# A nanobody against an archaeal KEOPS complex subunit

The target is a subunit of the KEOPS complex from Archaea.

Target sequence: MKVKEVKAVIELKVPCPEVVFSSINPEIREPPTDRYTGKLKKDKGKVTFEFKAKDLVAFRAAINAYIRWVRSICEIYDIYLKEGLK

Starting nanobody, numbered sequentially along the chain: QVQLVESGGGLVQAGGSLRLSCAASGFISDDGIIAWYRQAPGKEREWVAAINGGGDITRYADSVKGRFTISRDNAKNTVYLQMNSLKPEDTAVYYCNVAQFRLIRRPLQYWGQGTQVTVSA

The two are predicted to dock like this:
């Protein structure tokens, strides 16, 4: 069975929506492949991904990459929040 | 530019409570970090508590967990530190700090002038 299209809306509650947006938005606007498109929005306390992909493989790859980037950015922010500023 | 004014310090007996206020003028982003620090005479400045600009994430030093609560009123652009069960070792000048988080560079920091808290035995 072939999946011919995937559409997804993913909301992430994050402590640093402005940095997440500014870091990721340039990349998601110009993806490295034509197998998916994406948009990113920021709001108070959250970011929202909107994806459209041609197949499940492209969808999984995109999600894994972008969620990993969000996690990395938020981990850096939490270090500053937890340890104070030197 | 952000300017910070602390208030609410004073003299209190051990076991008592005080609420500190940090009134901010200027923009603090949702990614901003608003924190309280304290410095006792002859000691290094010590981080106490922090809250993010959105107001939904808080962190505390181990020495104050369960006794102190940081909170924010976004409408008044003010951060509070509720200090309960105060001990003589909490005696210090308490400073409010705002750091504008930036991924690649050190955060831009703004400091208040401090407010004295004295806890007598």
């Amino acid at each position: 069975m072939k999946v011919k299209e995937v559409k997804a809306v993913i909301e992430l509650k994050v402590p640093c929506p402005e940095v997440v947006f500014s870091s990721i938005n340039p990349e998601i606007r110009e993806p490295p492949t034509d197998r998916y498109t994406g948009k990113l929005k920021k709001d108070k306390g959250k970011v929202t991904f909107e994806f459209k992909a041609k197949d499940l493989v492209a969808f999984r790859a995109a999600i894994n990459a972008y969620i990993r980037w969000v996690r990395s950015i938020c981990e850096i922010y939490d270090i500053y929040l937890k340890e104070g500023l030197k | 530019q952000v300017q910070l004014v602390e208030s609410g310090g004073g003299l209190v007996q051990a076991g008592g409570s005080l609420r500190l206020s940090c009134a901010a003028s200027g923009f603090i982003s949702d990614d901003g970090i608003i924190a309280w620090y304290r410095q006792a005479p002859g000691k290094e400045r010590e981080w106490v508590a922090a809250i993010n600009g959105g107001g939904d994430i808080t962190r505390y030093a181990d020495s104050v967990k369960g006794r102190f609560t940081i909170s924010r009123d976004n409408a008044k652009n003010t951060v509070y530190l509720q200090m309960n069960s105060l001990k003589p070792e909490d005696t210090a000048v308490y400073y409010c700090n705002v750091a504008q988080f930036r991924l690649i560079r050190r955060p831009l920091q703004y400091w208040g002038q401090g407010t004295q808290v004295t806890v007598s035995a």

All structures and binding effects described here come from computation rather than measurement.

## CDR1 and the target face around Tyr77

The first design changes binder Ile33 to Met and is inferior by the score to the parent sequence, the best so far and the basis of each new design. Ile33 rests against target Tyr77, Tyr80 and Leu81, while the Met variant cannot be placed reliably. A compact, branched side chain may suit this surface better than a long, flexible one.

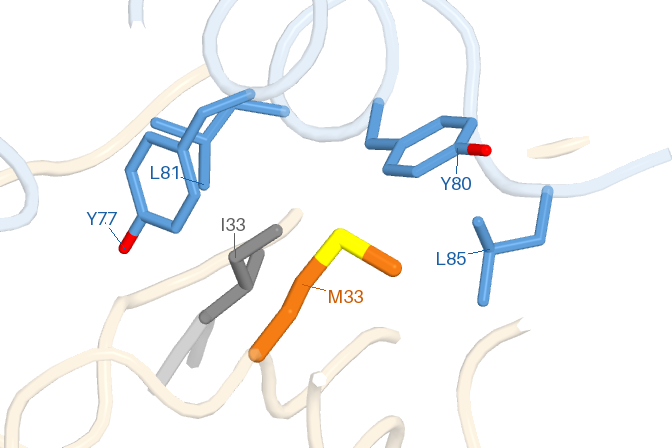
Ile33 to Met near target Tyr77, Tyr80, Leu81 and Leu85, with the old side chain gray, the new one orange and target residues blue. Only one of the repeated predictions is pictured each time, with dashes for its possible hydrogen bonds; only those that persist from model to model count as bonds in the text.

Combining Asp30 to Arg, Asp31 to Tyr and Ile33 to Val also gives an inferior score. In the parent, Asp30 forms a salt bridge with target Lys44, though it lies near the like-charged Glu18. Asp31 hydrogen bonds to the backbone of target Glu18 and Val19. The variant has no dependable pose, and lost polar contacts or reduced packing at position 33 could each be responsible.

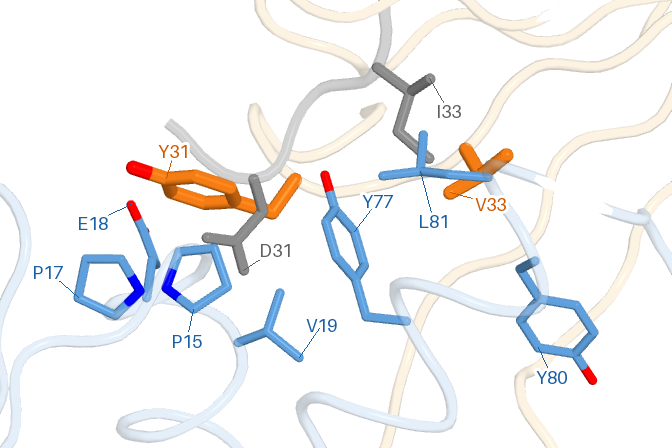
Asp31 to Tyr and Ile33 to Val, with target Pro15, Pro17, Glu18, Val19, Tyr77, Tyr80 and Leu81.

## CDR2 beside target Leu81

Replacing Ile51 with Leu leaves the score essentially level. Either side chain only grazes target Leu81. Elsewhere, binder Leu103 loses its contact with target Val19 at no evident cost.

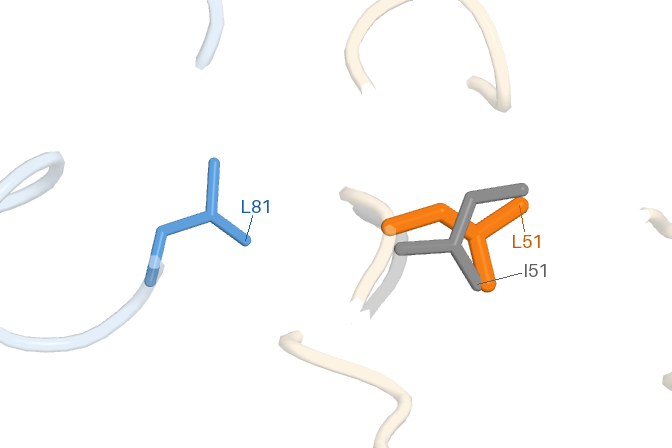
Ile51 to Leu beside target Leu81.

Ile51 to Val is likewise on a par with the parent. The shorter side chain still just brushes target Leu81, suggesting that position 51 is too peripheral for modest hydrophobic changes to matter. Ile51 stays.

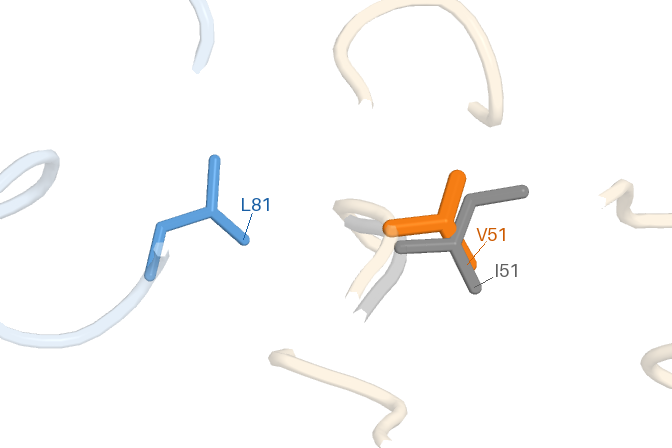
Ile51 to Val beside target Leu81.

## The hydrophobic surface from target Val19 to Leu85

A design with Ser29 to Val, Arg59 to Pro and Phe101 to Tyr is greatly inferior by the score. Ser29 hardly meets the target, but Arg59 makes a salt bridge with target Asp78, and Phe101 nestles against target Val19, Ile76, Tyr77 and Tyr80. Proline removes the charge and may distort the binder's backbone, while tyrosine brings a hydroxyl into largely nonpolar surroundings. Either could explain why no reliable complex emerges.

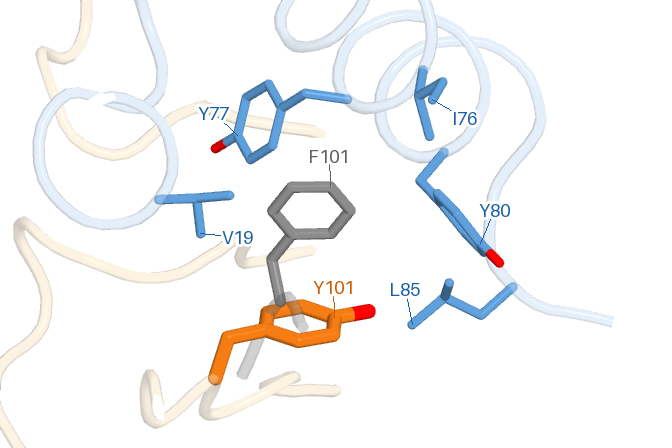
Phe101 to Tyr, laid onto the earlier design's pose, with target Val19, Ile76, Tyr77, Tyr80 and Leu85.

On its own, Pro107 to Phe scores as inferior. The proline lies against target Tyr80 and Leu85, whereas the variant's placement is uncertain. A large, rigid aromatic ring may fit this spot poorly.

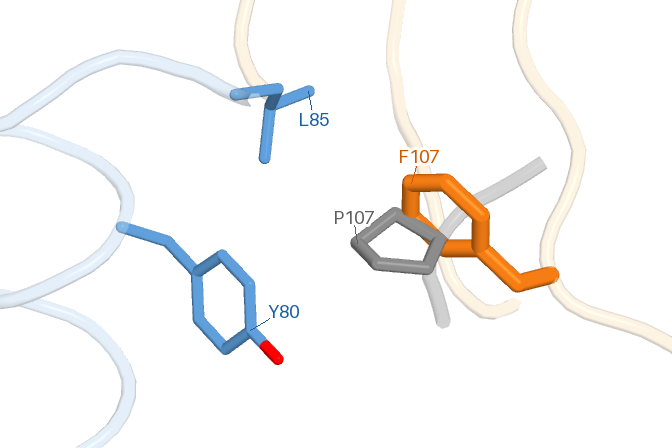
Pro107 to Phe, laid onto the earlier design's pose, with target Tyr80 and Leu85.

Ser29 to Lys, Asp30 to Ser and Phe101 to Lys together prove far inferior. The design gives up the charge that paired with target Lys44 and puts a positive charge where Phe101 met hydrophobic residues. Burying lysine is generally costly, but with three replacements and no trustworthy pose, that explanation is tentative.

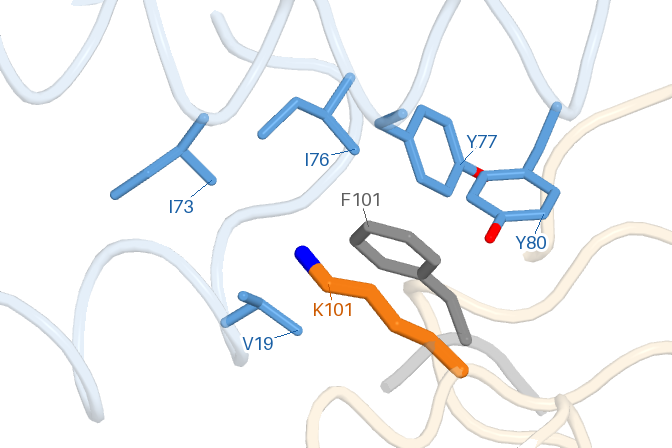
Phe101 to Lys, laid onto the earlier design's pose, with target Val19, Ile73, Ile76, Tyr77 and Tyr80.

Next come Asp31 to Val, Ile51 to Val and Gln109 to Trp, and the result is inferior by the score. Val51 was neutral alone, which points toward the other two. Valine cannot reproduce the side-chain hydrogen bonds of Asp31, and tryptophan adds bulk where Gln109 touches target Leu85. The variant's position on the target is unresolved.

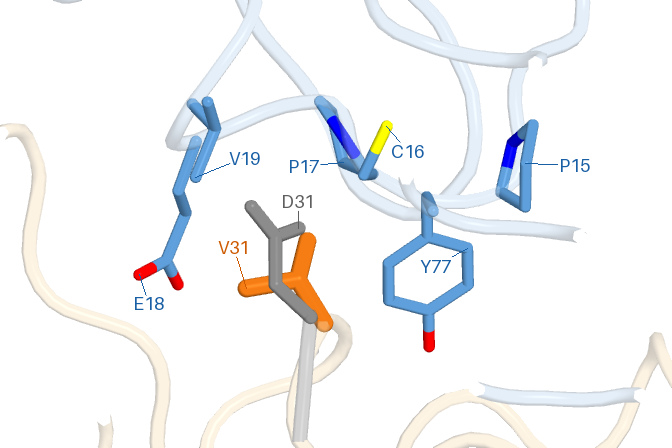
Asp31 to Val, laid onto the earlier design's pose, with target Pro15, Cys16, Pro17, Glu18, Val19 and Tyr77.

With Pro107 to Ile, the design is far superior by the score and becomes the parent sequence. Isoleucine touches the same target residues as proline, Tyr80 and Leu85, but other parts of CDR3 engage differently. Binder Arg102 gains a backbone hydrogen bond to target Ser22, and binder Ile104 now meets target Val19 and Ile73. In exchange, binder Gly32 loses its hydrogen bond to target Tyr77, Asn52 its packing on that ring, and Phe101 its contact with target Ile76.

Removing proline may let the loop settle more favorably. Phenylalanine removed it too, however, so the branched, aliphatic shape of isoleucine probably matters as well.

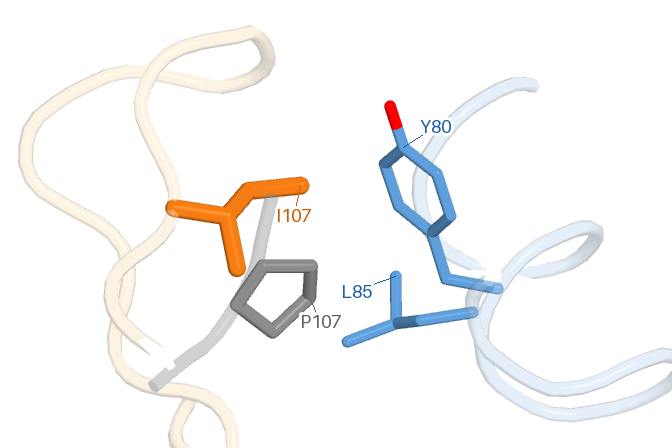
Pro107 to Ile with target Tyr80 and Leu85.

## Contacts with target Ser22, Ser23 and the Tyr77 face

Changing Leu103 to Asn yields a superior score, and this replacement is carried forward. Leucine touched target Ser22; asparagine reaches both Ser22 and Ser23, and neighboring binder Ile104 gains a backbone hydrogen bond to Ser23. A small polar side chain plausibly suits these serines better than a greasy one.

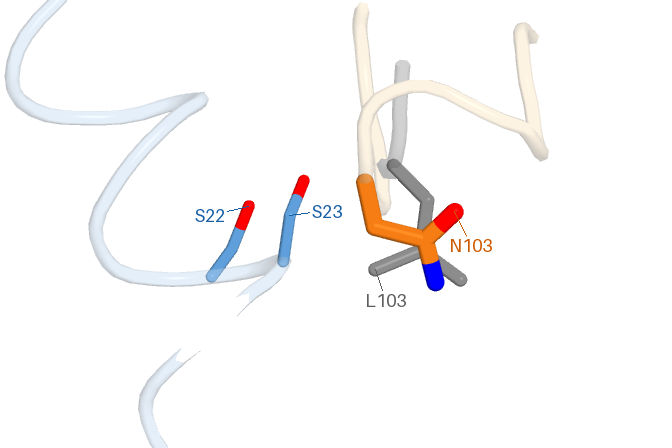
Leu103 to Asn with target Ser22 and Ser23.

Ile33 to Met, now made in this parent, is again inferior. This time the complex is resolved, and methionine touches the same target Tyr77, Tyr80 and Leu81 as isoleucine. The contacts alone do not explain the loss, though ordering a more flexible side chain may carry a cost.

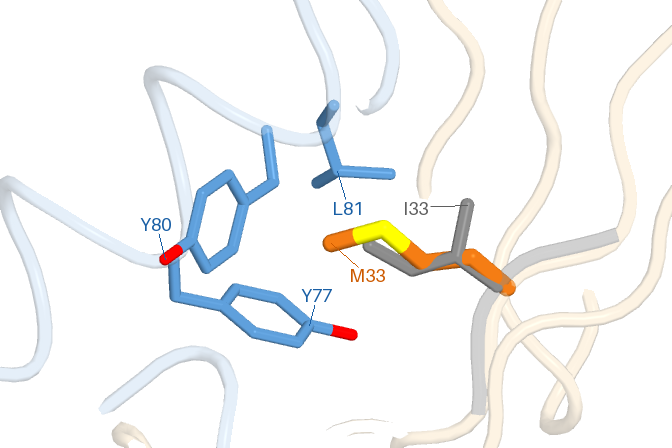
Ile33 to Met with target Tyr77, Tyr80 and Leu81.

The score is about unchanged by Asn103 to Asp. Aspartate has nearly the same shape and keeps the contacts with target Ser22 and Ser23, so the site appears to tolerate a negative charge. The parent retains Asn103.

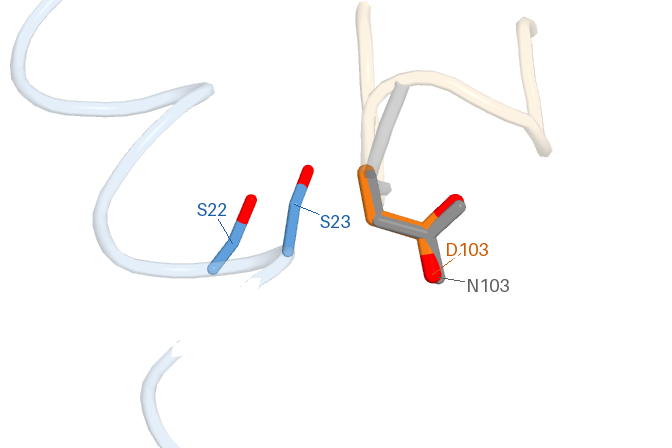
Asn103 to Asp with target Ser22 and Ser23.

Asn103 to Pro comes out markedly inferior. Proline still touches both target serines, but binder Arg102 loses its backbone hydrogen bond to Ser22. The ring probably constrains the loop in a way that disfavors this bond.

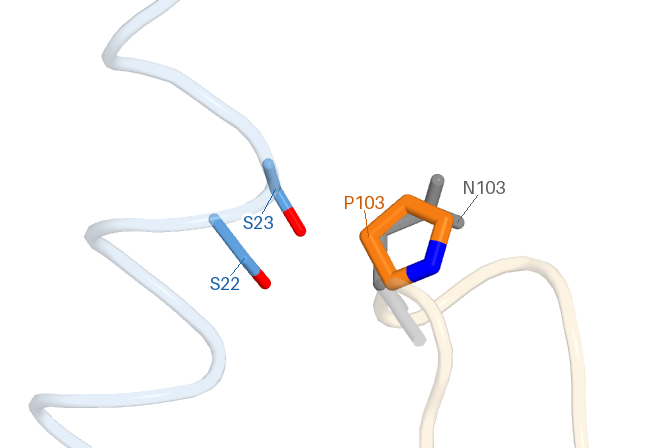
Asn103 to Pro with target Ser22 and Ser23.

Substituting His for Asn103 is also inferior by a wide margin. Histidine makes only glancing contact with target Ser23, and CDR1 changes partners. Binder Asp30 now lies against target Glu18. Asp31 leaves target Cys16 and gives up its hydrogen bonds to the Glu18 and Val19 backbone, bonding to Ser22 instead. The larger ring may fit poorly beside the serines and shift the binder, showing how one replacement can disturb another loop.

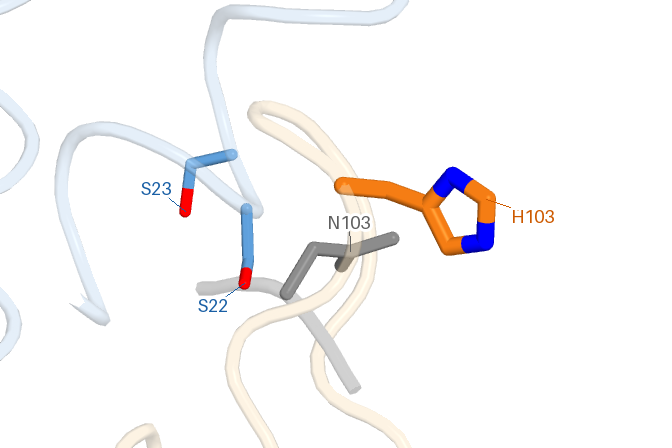
Asn103 to His with target Ser22 and Ser23.

## The three loops around target Val19 and Tyr77

The design carrying Asp31 to Glu, Gly32 to Ser and Asn52 to Arg is superior by the score, and all three enter the parent sequence. Glu31 keeps the hydrogen bonds to the backbone of target Glu18 and Val19, adds contact with Pro17, and avoids the close approach of like charges that Asp31 had with Glu18. Ser32 makes no lasting contact, where glycine had grazed target Tyr77.

Asn52 had also only skimmed Tyr77. Arg52 hydrogen bonds to it and to the target Pro15 backbone, while lying against Tyr77 and Leu81. Elsewhere, binder Ile104 gains contact with target Ser23, Ile57 leaves target Leu81, and Arg59 loses its salt bridge to target Asp78. The longer reach of Glu31 and Arg52 is a plausible explanation, but no replacement can be credited individually.

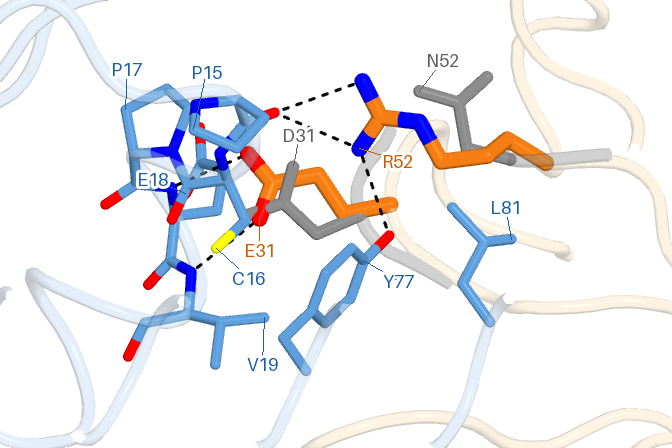
Asp31 to Glu and Asn52 to Arg, with target Pro15, Cys16, Pro17, Glu18, Val19, Tyr77 and Leu81.

Asn97 to Phe, Phe101 to Tyr and Arg105 to Lys make a design that is much inferior, with no dependable pose. In the parent, Asn97 scarcely reaches target Leu85 and Arg105 has no persistent partner, whereas Phe101 sits against target Val19, Tyr77 and Tyr80. The added hydroxyl is again a suspect, though a bulky Phe97 could also disturb the binder.

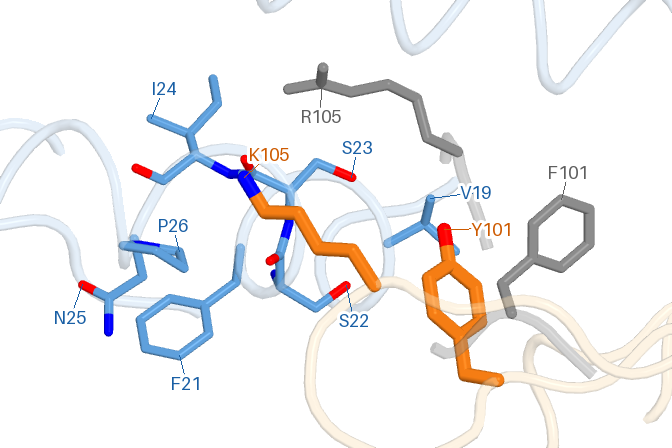
Phe101 to Tyr and Arg105 to Lys, laid onto the earlier design's pose, with target Val19, Phe21, Ser22, Ser23, Ile24, Asn25 and Pro26.

## What this target wants from a binder

The best design carries Glu31, Ser32, Arg52, Asn103 and Ile107. It is far superior to the starting nanobody by the score, and its interface is predicted with confidence.

Final sequence: QVQLVESGGGLVQAGGSLRLSCAASGFISDESIIAWYRQAPGKEREWVAAIRGGGDITRYADSVKGRFTISRDNAKNTVYLQMNSLKPEDTAVYYCNVAQFRNIRRILQYWGQGTQVTVSA

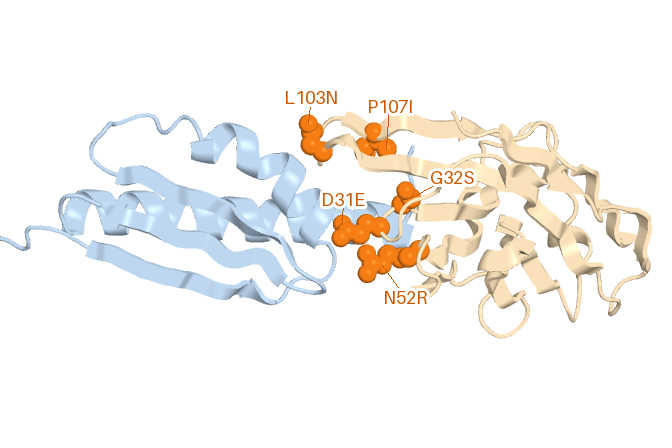
The whole final complex, with the target pale blue, the binder pale orange and side chains that differ from the start as orange spheres.

The predictions favor hydrophobic side chains over target Val19, Ile73, Ile76, Tyr77, Tyr80, Leu81 and Leu85, supplied chiefly by binder Ile33, Phe101, Ile104 and Ile107. Framework Tyr37 and Trp47, together with Arg59 and Gln109, cover the stretch from target Leu81 to Leu85.

Around this core, they favor polar groups that reach hydrogen-bonding partners: an acidic residue at binder position 31 for the target Glu18 and Val19 backbone, and, as part of a combined change, Arg52 for target Pro15 and Tyr77. Position 103 does best with Asn or Asp, with the neighboring binder backbone bonding to target Ser22 and Ser23. Position 51 accepts Ile, Leu or Val.

The predictions disfavor Met33, Phe107, and Pro or His at 103. Designs that replace Phe101 with Tyr or Lys, or put Tyr or Val at 31, also fare poorly, though these replacements appear only alongside others.